# Side-chain swaps in a nanobody against 2-hydroxy-3-oxopropionate reductase

The starting design is a nanobody (VHH) modelled against a mostly helical patch of 2-hydroxy-3-oxopropionate reductase from Pseudomonadota. All structures and rankings here come from computation, with no experimental measurement behind them.

Target sequence: MGPHGAGQLAKLANQMIVGITIGAVAEALLLAERGGADPAKVREALRGGFADSRILEVHGQRMVERDFAKRAAITVQIKDLRNALTTGAELGFDAPITQLFEQLYRSAADHGWADADHAGLWLELARRNGMK

Starting nanobody: DVQLQESGGGSVQAGGSLTLSCTASGLTFSIEITGWYRQAPGKERELIATIYDDGLTIYKDSVQGRFIITRDNTGDNTKSTVTLQMNRLKPEDTAVYYCNTYDGETKEDTWGQGTRVTVSS

Predicted starting complex, target first:
């Protein structure tokens, strides 16, 4: 980024947080479900606490409802994270969490969910765990 | 504005090959993602191949290993061409094929008009 302004850096930070938080919410709800909890009730129990977020509210609801119709495609989420990794490299910044999640979204795309909503990272994580 | 022109569709026997082209003209330097979709009769449009401005490609399983998406890395900033080489075609590949571009600056998708591919057994 170097020559990029503060607004562009804020956009990248937003995209990193959104992409990563979707995966955190998806994985946590899947773990709870595997353990026998109702993911809808888990989502409600987390609201208002430190684990709460706009992503838990909006994308967590999509996951609970299994509604992965495209609103923001996984293909676009991949590009957003690749842009963040490129800017990081230009600044000498190591972003291992972003790198991991970029790989996870690519895996979701490779398994047929490239055109699904980015909440559809849930589908990839479910697939890895033999869950529906 | 970006305008898309698809070409290369036609009829071919099973086992044959076709090459589709998607030429984007206009302000093309912001195009970050180009995808090929197809829609078979009575089915929903599906994304089958994607290429990014950095060269990453993604394929749907049904075409992996048979279709190759490439981007022309020569030419001026007012035109961009992406091709889909379709090999070992099957009757199930019969569809109208659409090119789609995603502009990273405007956040807008642009669609081509479609090109018909018919694969006879």
């Amino acid at each position: 980024m170097g020559p990029h302004g503060a607004g562009q850096l804020a956009k990248l930070a937003n995209q990193m947080i959104v992409g990563i938080t979707i995966g955190a919410v998806a994985e946590a709800l899947l773990l709870a479900e595997r353990g026998g909890a109702d993911p809808a009730k888990v989502r409600e129990a987390l609201r208002g606490g430190f684990a709460d977020s706009r992503i838990l509210e909006v994308h967590g609801q999509r996951m609970v409802e299994r509604d992965f119709a495209k609103r923001a495609a996984i293909t676009v989420q991949i590009k957003d994270l690749r842009n963040a990794l490129t800017t990081g490299a230009e600044l000498g910044f190591d972003a291992p969490i972003t790198q991991l999640f970029e790989q996870l979204y690519r895996s979701a795309a490779d398994h047929g969910w490239a055109d699904a909503d980015h909440a559809g990272l849930w589908l990839e994580l479910a697939r890895r765990n033999g869950m529906k | 504005d970006v305008q898309l022109q698809e070409s290369g569709g036609g009829s071919v026997q099973a086992g044959g090959s076709l090459t589709l082209s998607c030429t984007a003209s206009g302000l093309t330097f912001s195009i970050e993602i180009t995808g090929w979709y197809r829609q078979a009769p009575g089915k929903e449009r599906e994304l089958i191949a994607t290429i990014y401005d950095d060269g990453l490609t993604i394929y749907k399983d049904s075409v992996q290993g048979r279709f190759i998406i490439t981007r022309d890395n020569t030419g001026d900033n007012t035109k961009s061409t992406v091709t889909l080489q379709m090999n070992r075609l099957k009757p199930e590949d019969t569809a109208v094929y659409y090119c789609n571009t995603y502009d990273g600056e405007t956040k807008e998708d642009t669609w081509g008009q479609g090109t018909r591919v018919t694969v006879s057994s």

Numbering runs sequentially along each chain, without an antibody scheme. Target residues are always marked as such, and all others belong to the nanobody.

Ile33 of CDR1, Tyr52 of CDR2 and Tyr102 of CDR3 together cover target Thr75, Val76, Ile78 and Lys79. Beside them, Asp53 and Asp54 form salt bridges with target Lys79 and Arg82, respectively. Framework residues Tyr37 and Leu47 rest against a loop at target Asp115.

## 1. p.Asp109Glu

Asp109, in CDR3, has no steady contact with the target. The variant ranks better than the start, and the swap is carried forward. Glu109 just grazes target Lys70, so its extra methylene probably brings the negative charge nearer that lysine.

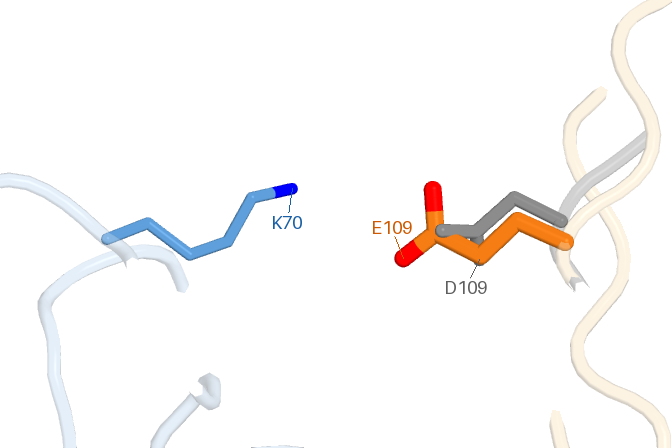
The p.Asp109Glu swap, with the old side chain in gray, the new one in orange and target Lys70 in blue. Here and below, any dashes link polar atoms that lie close in one sampled model; some don't hold up in repeat predictions, and the text doesn't count them.

## 2. p.Ile33Phe

Ile33 lies against target Thr75, Val76 and Lys79. With phenylalanine there, the variant ranks far worse than the best design so far. The ring still meets target Thr75 and Val76 but loses target Lys79, suggesting that it fits less well than a compact, branched chain.

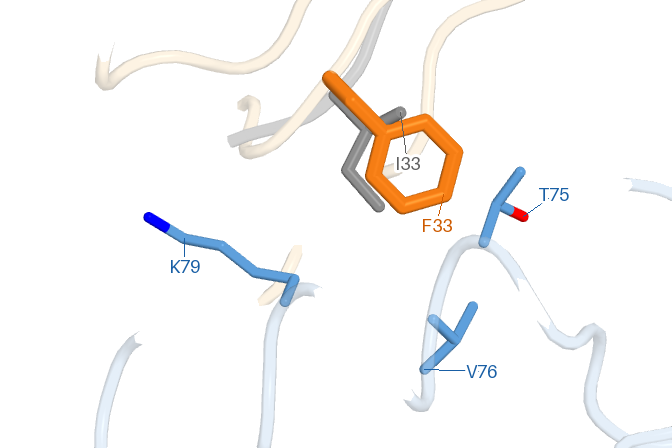
The p.Ile33Phe swap beside target Thr75, Val76 and Lys79.

## 3. p.Ile58Glu

Ile58, in CDR2, makes a nonpolar contact with target Ala109. This swap ranks far worse. No reliable pose emerges, so new contacts are unknown, but a carboxylate is probably a poor partner for alanine's methyl group.

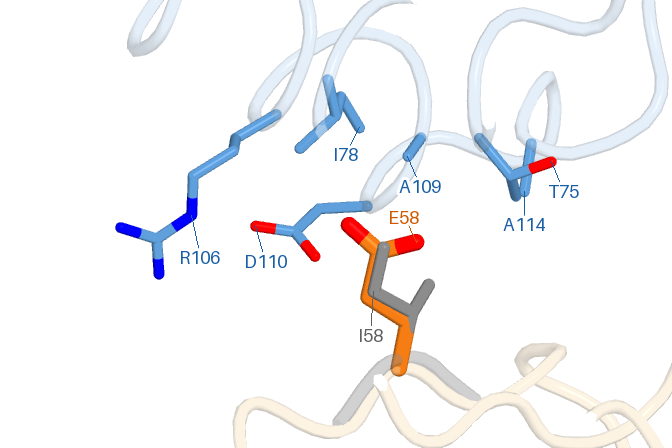
The p.Ile58Glu swap overlaid on the earlier pose, near target Arg106, Ala109 and Asp110.

## 4. p.Asp54Ile/p.Gly104Asn

Asp54 pairs with target Arg82, while Gly104 in CDR3 brushes target Lys11. Together the swaps rank far worse, and the nanobody cannot be placed with confidence. Isoleucine cannot form the salt bridge, and asparagine may restrict the loop, but the two effects are not separated.

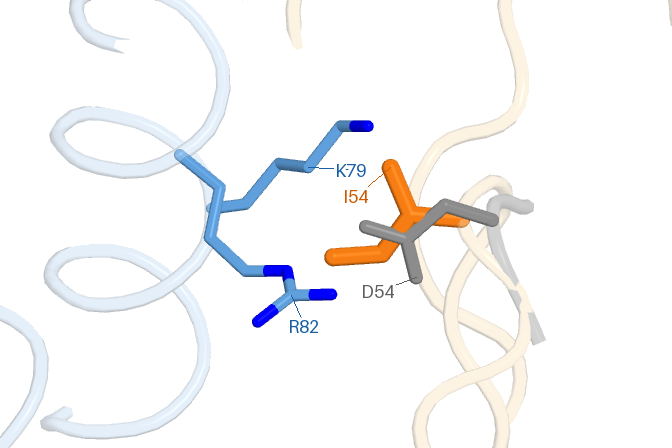
The p.Asp54Ile swap overlaid on the earlier pose, with target Lys79 and Arg82.

## 5. p.Ile33Tyr/p.Leu56Asp

Ile33 contacts target Thr75, Val76 and Lys79, and Leu56 in CDR2 leans on target Arg82 and Arg106. The variant ranks far worse, with an uncertain binding mode. A ring at position 33 may again fit badly. Aspartate could complement the arginines' charge, but gives up leucine's nonpolar surface, so either swap could be responsible.

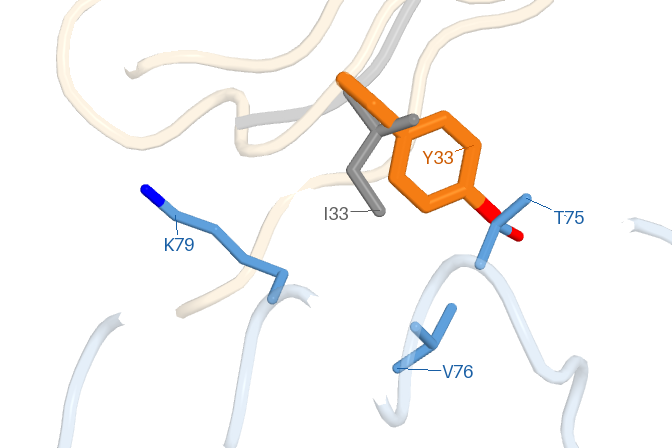
The p.Ile33Tyr swap superimposed on the earlier pose, with target Thr75, Val76 and Lys79.

## 6. p.Asp53Glu/p.Tyr102Phe

Asp53 forms an ion pair with target Lys79, and Tyr102 covers target Val76. Although both swaps are conservative, the result ranks far worse. Without a dependable pose, contacts cannot show whether the longer acid or the missing hydroxyl matters more.

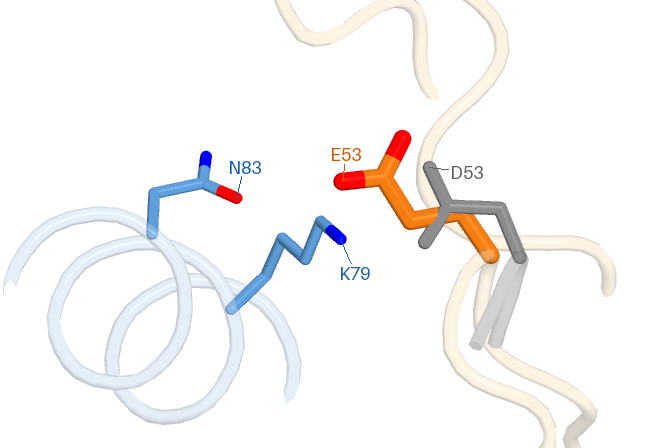
The p.Asp53Glu swap overlaid on the earlier pose, near target Lys79 and Asn83.

## 7. p.Asp54Gly

Here the side chain of Asp54, the partner of target Arg82, is removed. The variant ranks far worse and has no well-defined placement. Loss of the salt bridge is a likely cause, although glycine may also loosen CDR2.

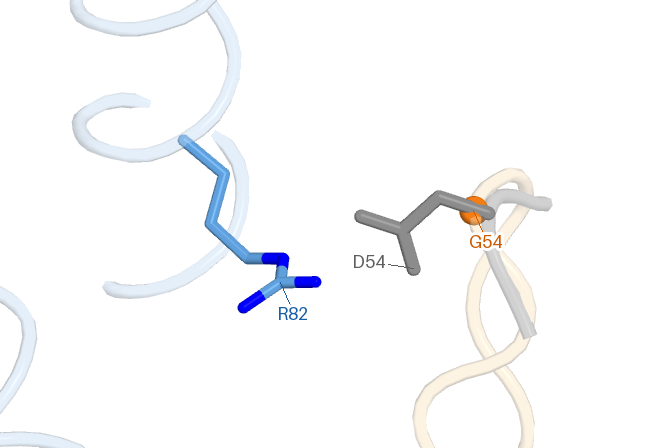
The p.Asp54Gly swap superimposed on the earlier pose, with target Arg82.

## 8. p.Asp54Glu/p.Tyr102Phe

These swaps lengthen the acid facing target Arg82 and take the hydroxyl off the ring on target Val76. The pair ranks far worse, leaving the pose unresolved. Position 54 may need aspartate's reach as well as its charge. However, p.Tyr102Phe is shared with variant 6 and could account for both results.

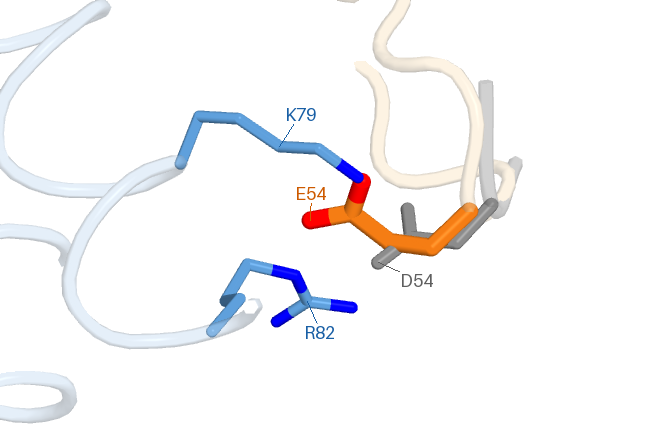
The p.Asp54Glu swap overlaid on the earlier pose, beside target Lys79 and Arg82.

## 9. p.Leu56Ile

Leu56 rests against target Arg82 and Arg106. Replacing it with its isomer gives a variant that ranks worse. Ile56 only skims the two arginines, probably because branching closer to the backbone puts less bulk where they lie.

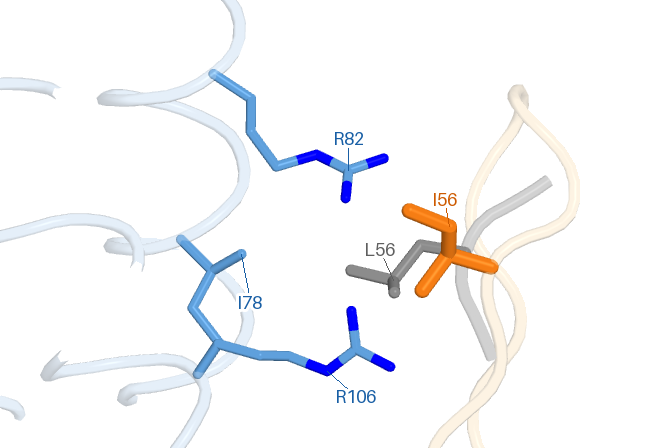
The p.Leu56Ile swap among target Ile78, Arg82 and Arg106.

## 10. p.Tyr52Asp

Tyr52 lies across target Thr75, Ile78 and Lys79 and hydrogen-bonds to the backbone of that threonine. The aspartate variant ranks far worse, and no trustworthy complex is predicted. A short, charged side chain presumably cannot replace the ring's broad contact surface.

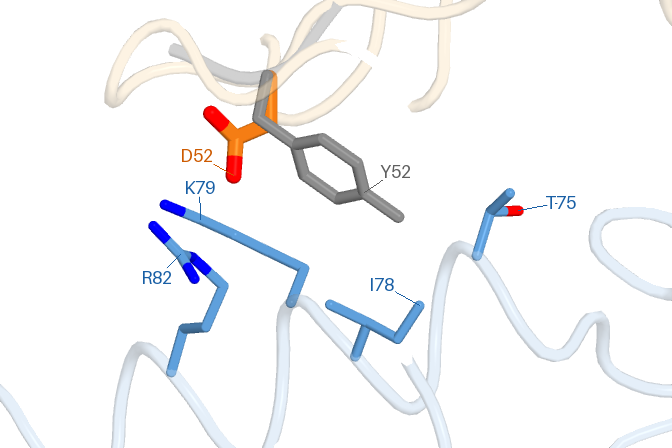
The p.Tyr52Asp swap overlaid on the earlier pose, with target Thr75, Ile78, Lys79 and Arg82.

## 11. p.Glu32Tyr/p.Tyr52Phe

Glu32, in CDR1, touches target Lys79, and Tyr52 meets the same lysine along with target Thr75 and Ile78. This combination ranks far worse, and its placement is uncertain. It exchanges an acid near the lysine for a bulky ring and also removes a hydroxyl, so this variant alone cannot assign the cost.

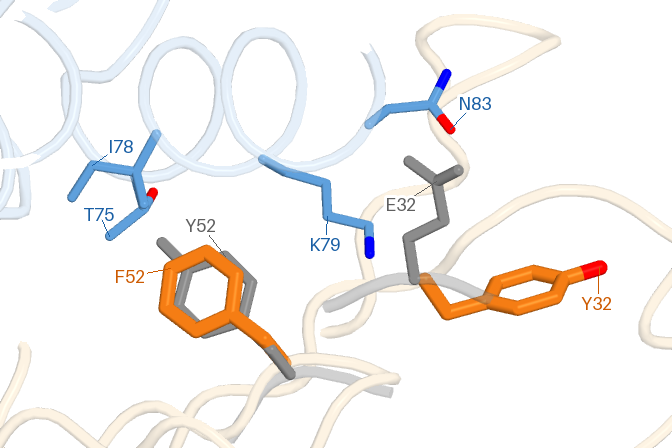
The p.Glu32Tyr/p.Tyr52Phe swaps near target Thr75, Ile78, Lys79 and Asn83.

## 12. p.Ile33Val/p.Tyr52Glu

Ile33 and Tyr52 both press against target Thr75 and Lys79. With both replaced, the design ranks far worse and yields no convincing pose. Each swap removes nonpolar surface from the same patch, which plausibly undermines the central packing.

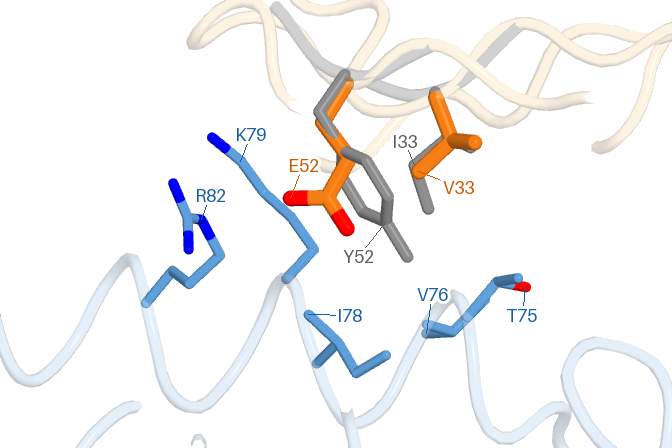
The p.Ile33Val/p.Tyr52Glu swaps overlaid on the earlier pose, with target Thr75, Val76, Ile78 and Lys79.

## 13. p.Tyr52Phe/p.Lys107Glu

Tyr52 supplies ring contacts and a hydrogen bond to the backbone of target Thr75, while Lys107 in CDR3 sits near the likewise positive target Lys11. The variant ranks better, and both swaps join Glu109 in the best design so far.

Phe52 loses the hydrogen bond but still covers target Thr75, Ile78 and Lys79. Glu107 forms a salt bridge with target Lys11, while Glu32 now lies near another acid, target Asp80. Turning repulsion into attraction is a plausible source of the gain, though neither swap is tested alone. Because Phe52 is tolerated here, suspicion in variant 11 shifts toward Tyr32.

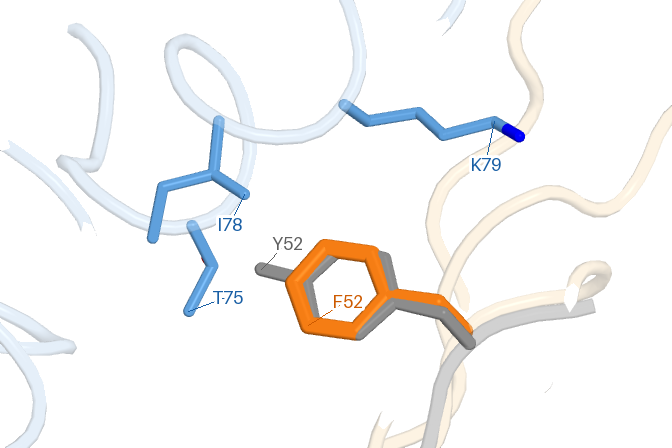
The p.Tyr52Phe swap against target Thr75, Ile78 and Lys79.

## 14. p.Phe52Arg/p.Leu56Ile

Phe52 spans target Thr75, Ile78 and Lys79, and Leu56 contacts target Arg82 and Arg106. Against the best design so far, the variant ranks far worse, with no reliable pose. Arginine may be repelled by this basic stretch of helix, and p.Leu56Ile already ranks worse by itself in variant 9.

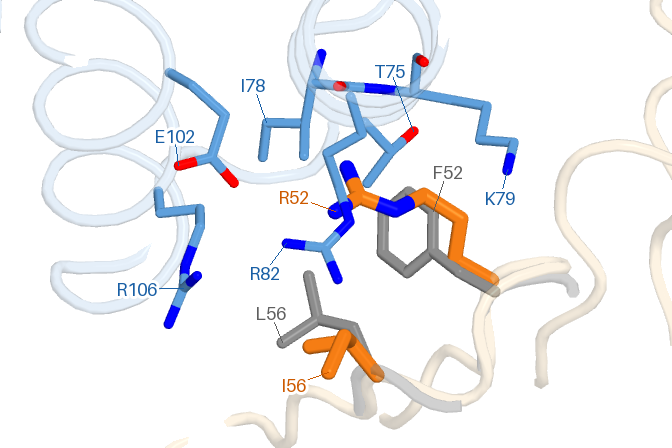
The p.Phe52Arg/p.Leu56Ile swaps overlaid on the earlier pose, near target Ile78, Lys79, Arg82 and Arg106.

## 15. p.Phe52Thr/p.Asp53Glu

Phe52 sits on target Thr75, Ile78 and Lys79, and Asp53 pairs with that lysine. The double swap ranks far worse. Glu53 keeps the salt bridge, but Thr52 reaches only target Lys79, and Thr50 now touches target Thr75. The contacts point toward lost ring packing, although a cost from the longer acid cannot be excluded.

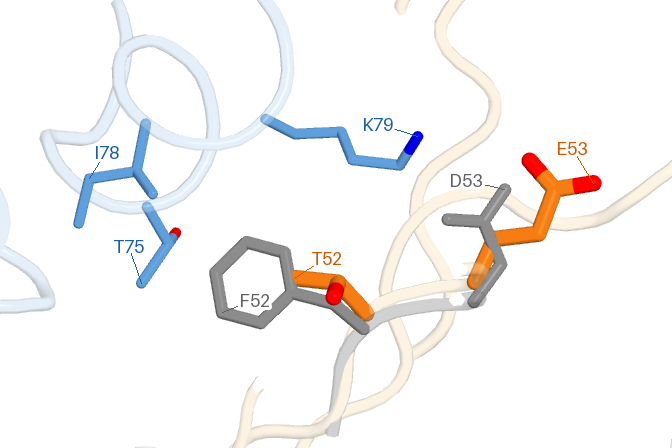
The p.Phe52Thr/p.Asp53Glu swaps with target Thr75, Ile78 and Lys79.

## 16. p.Tyr102Arg

Tyr102 lies against target Val76. With arginine in its place, the variant ranks worse. Arg102 still meets the valine, but Ile33 loses contact with target Thr75. A backbone hydrogen bond from Gly104 to target Lys11 and a salt bridge from Glu109 to target Lys70 also disappear. The flexible, positive side chain may therefore unsettle CDR3 and its neighbours.

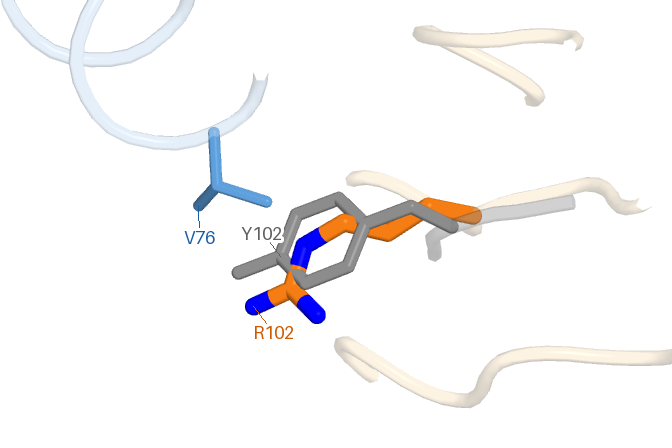
The p.Tyr102Arg swap beside target Val76.

## The final design

The best design overall is variant 13, which carries p.Tyr52Phe/p.Lys107Glu/p.Asp109Glu. It ranks far better than the start, and its interface is predicted with confidence.

Final nanobody: DVQLQESGGGSVQAGGSLTLSCTASGLTFSIEITGWYRQAPGKERELIATIFDDGLTIYKDSVQGRFIITRDNTGDNTKSTVTLQMNRLKPEDTAVYYCNTYDGETEEETWGQGTRVTVSS

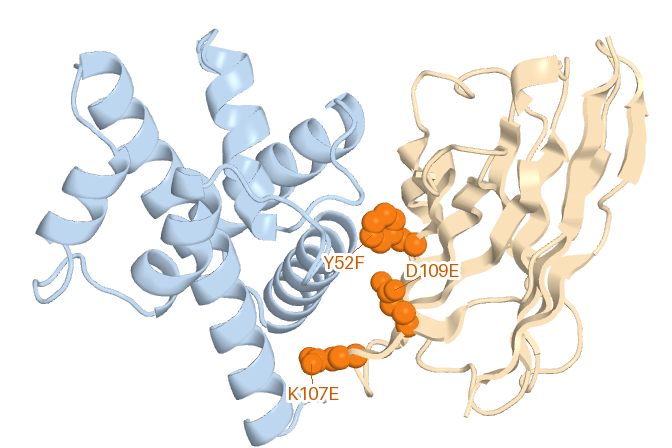
The whole final complex, with the target in pale blue, the nanobody in pale orange and side chains changed from the start as orange spheres.

## What this target wants from a binder

The predictions favor a closely fitted nonpolar centre over target Thr75, Val76, Ile78 and Lys79. This means isoleucine at position 33 and an aromatic ring at 52, whose hydroxyl appears dispensable, at least alongside Glu107. Tyr102, Leu56 and Ile58 extend the packing, and each is preferred to the replacement tested alone at its position.

Around that centre, they favor acids facing the target's basic residues. In the final model, Asp53 pairs with target Lys79, Asp54 with target Arg82, Glu107 with target Lys11 and Glu109 with target Lys70. Glutamate's reach suits position 109, whereas glutamate at 53 or 54 appears only in double swaps that rank far worse.

The predictions argue against a ring at 33, small or charged residues at 52, loss of the acid at 54 and arginine at 102, though some of this evidence comes from paired swaps. Despite the site's many positive charges, every variant that puts an acid in place of a nonpolar or aromatic packing residue ranks far worse.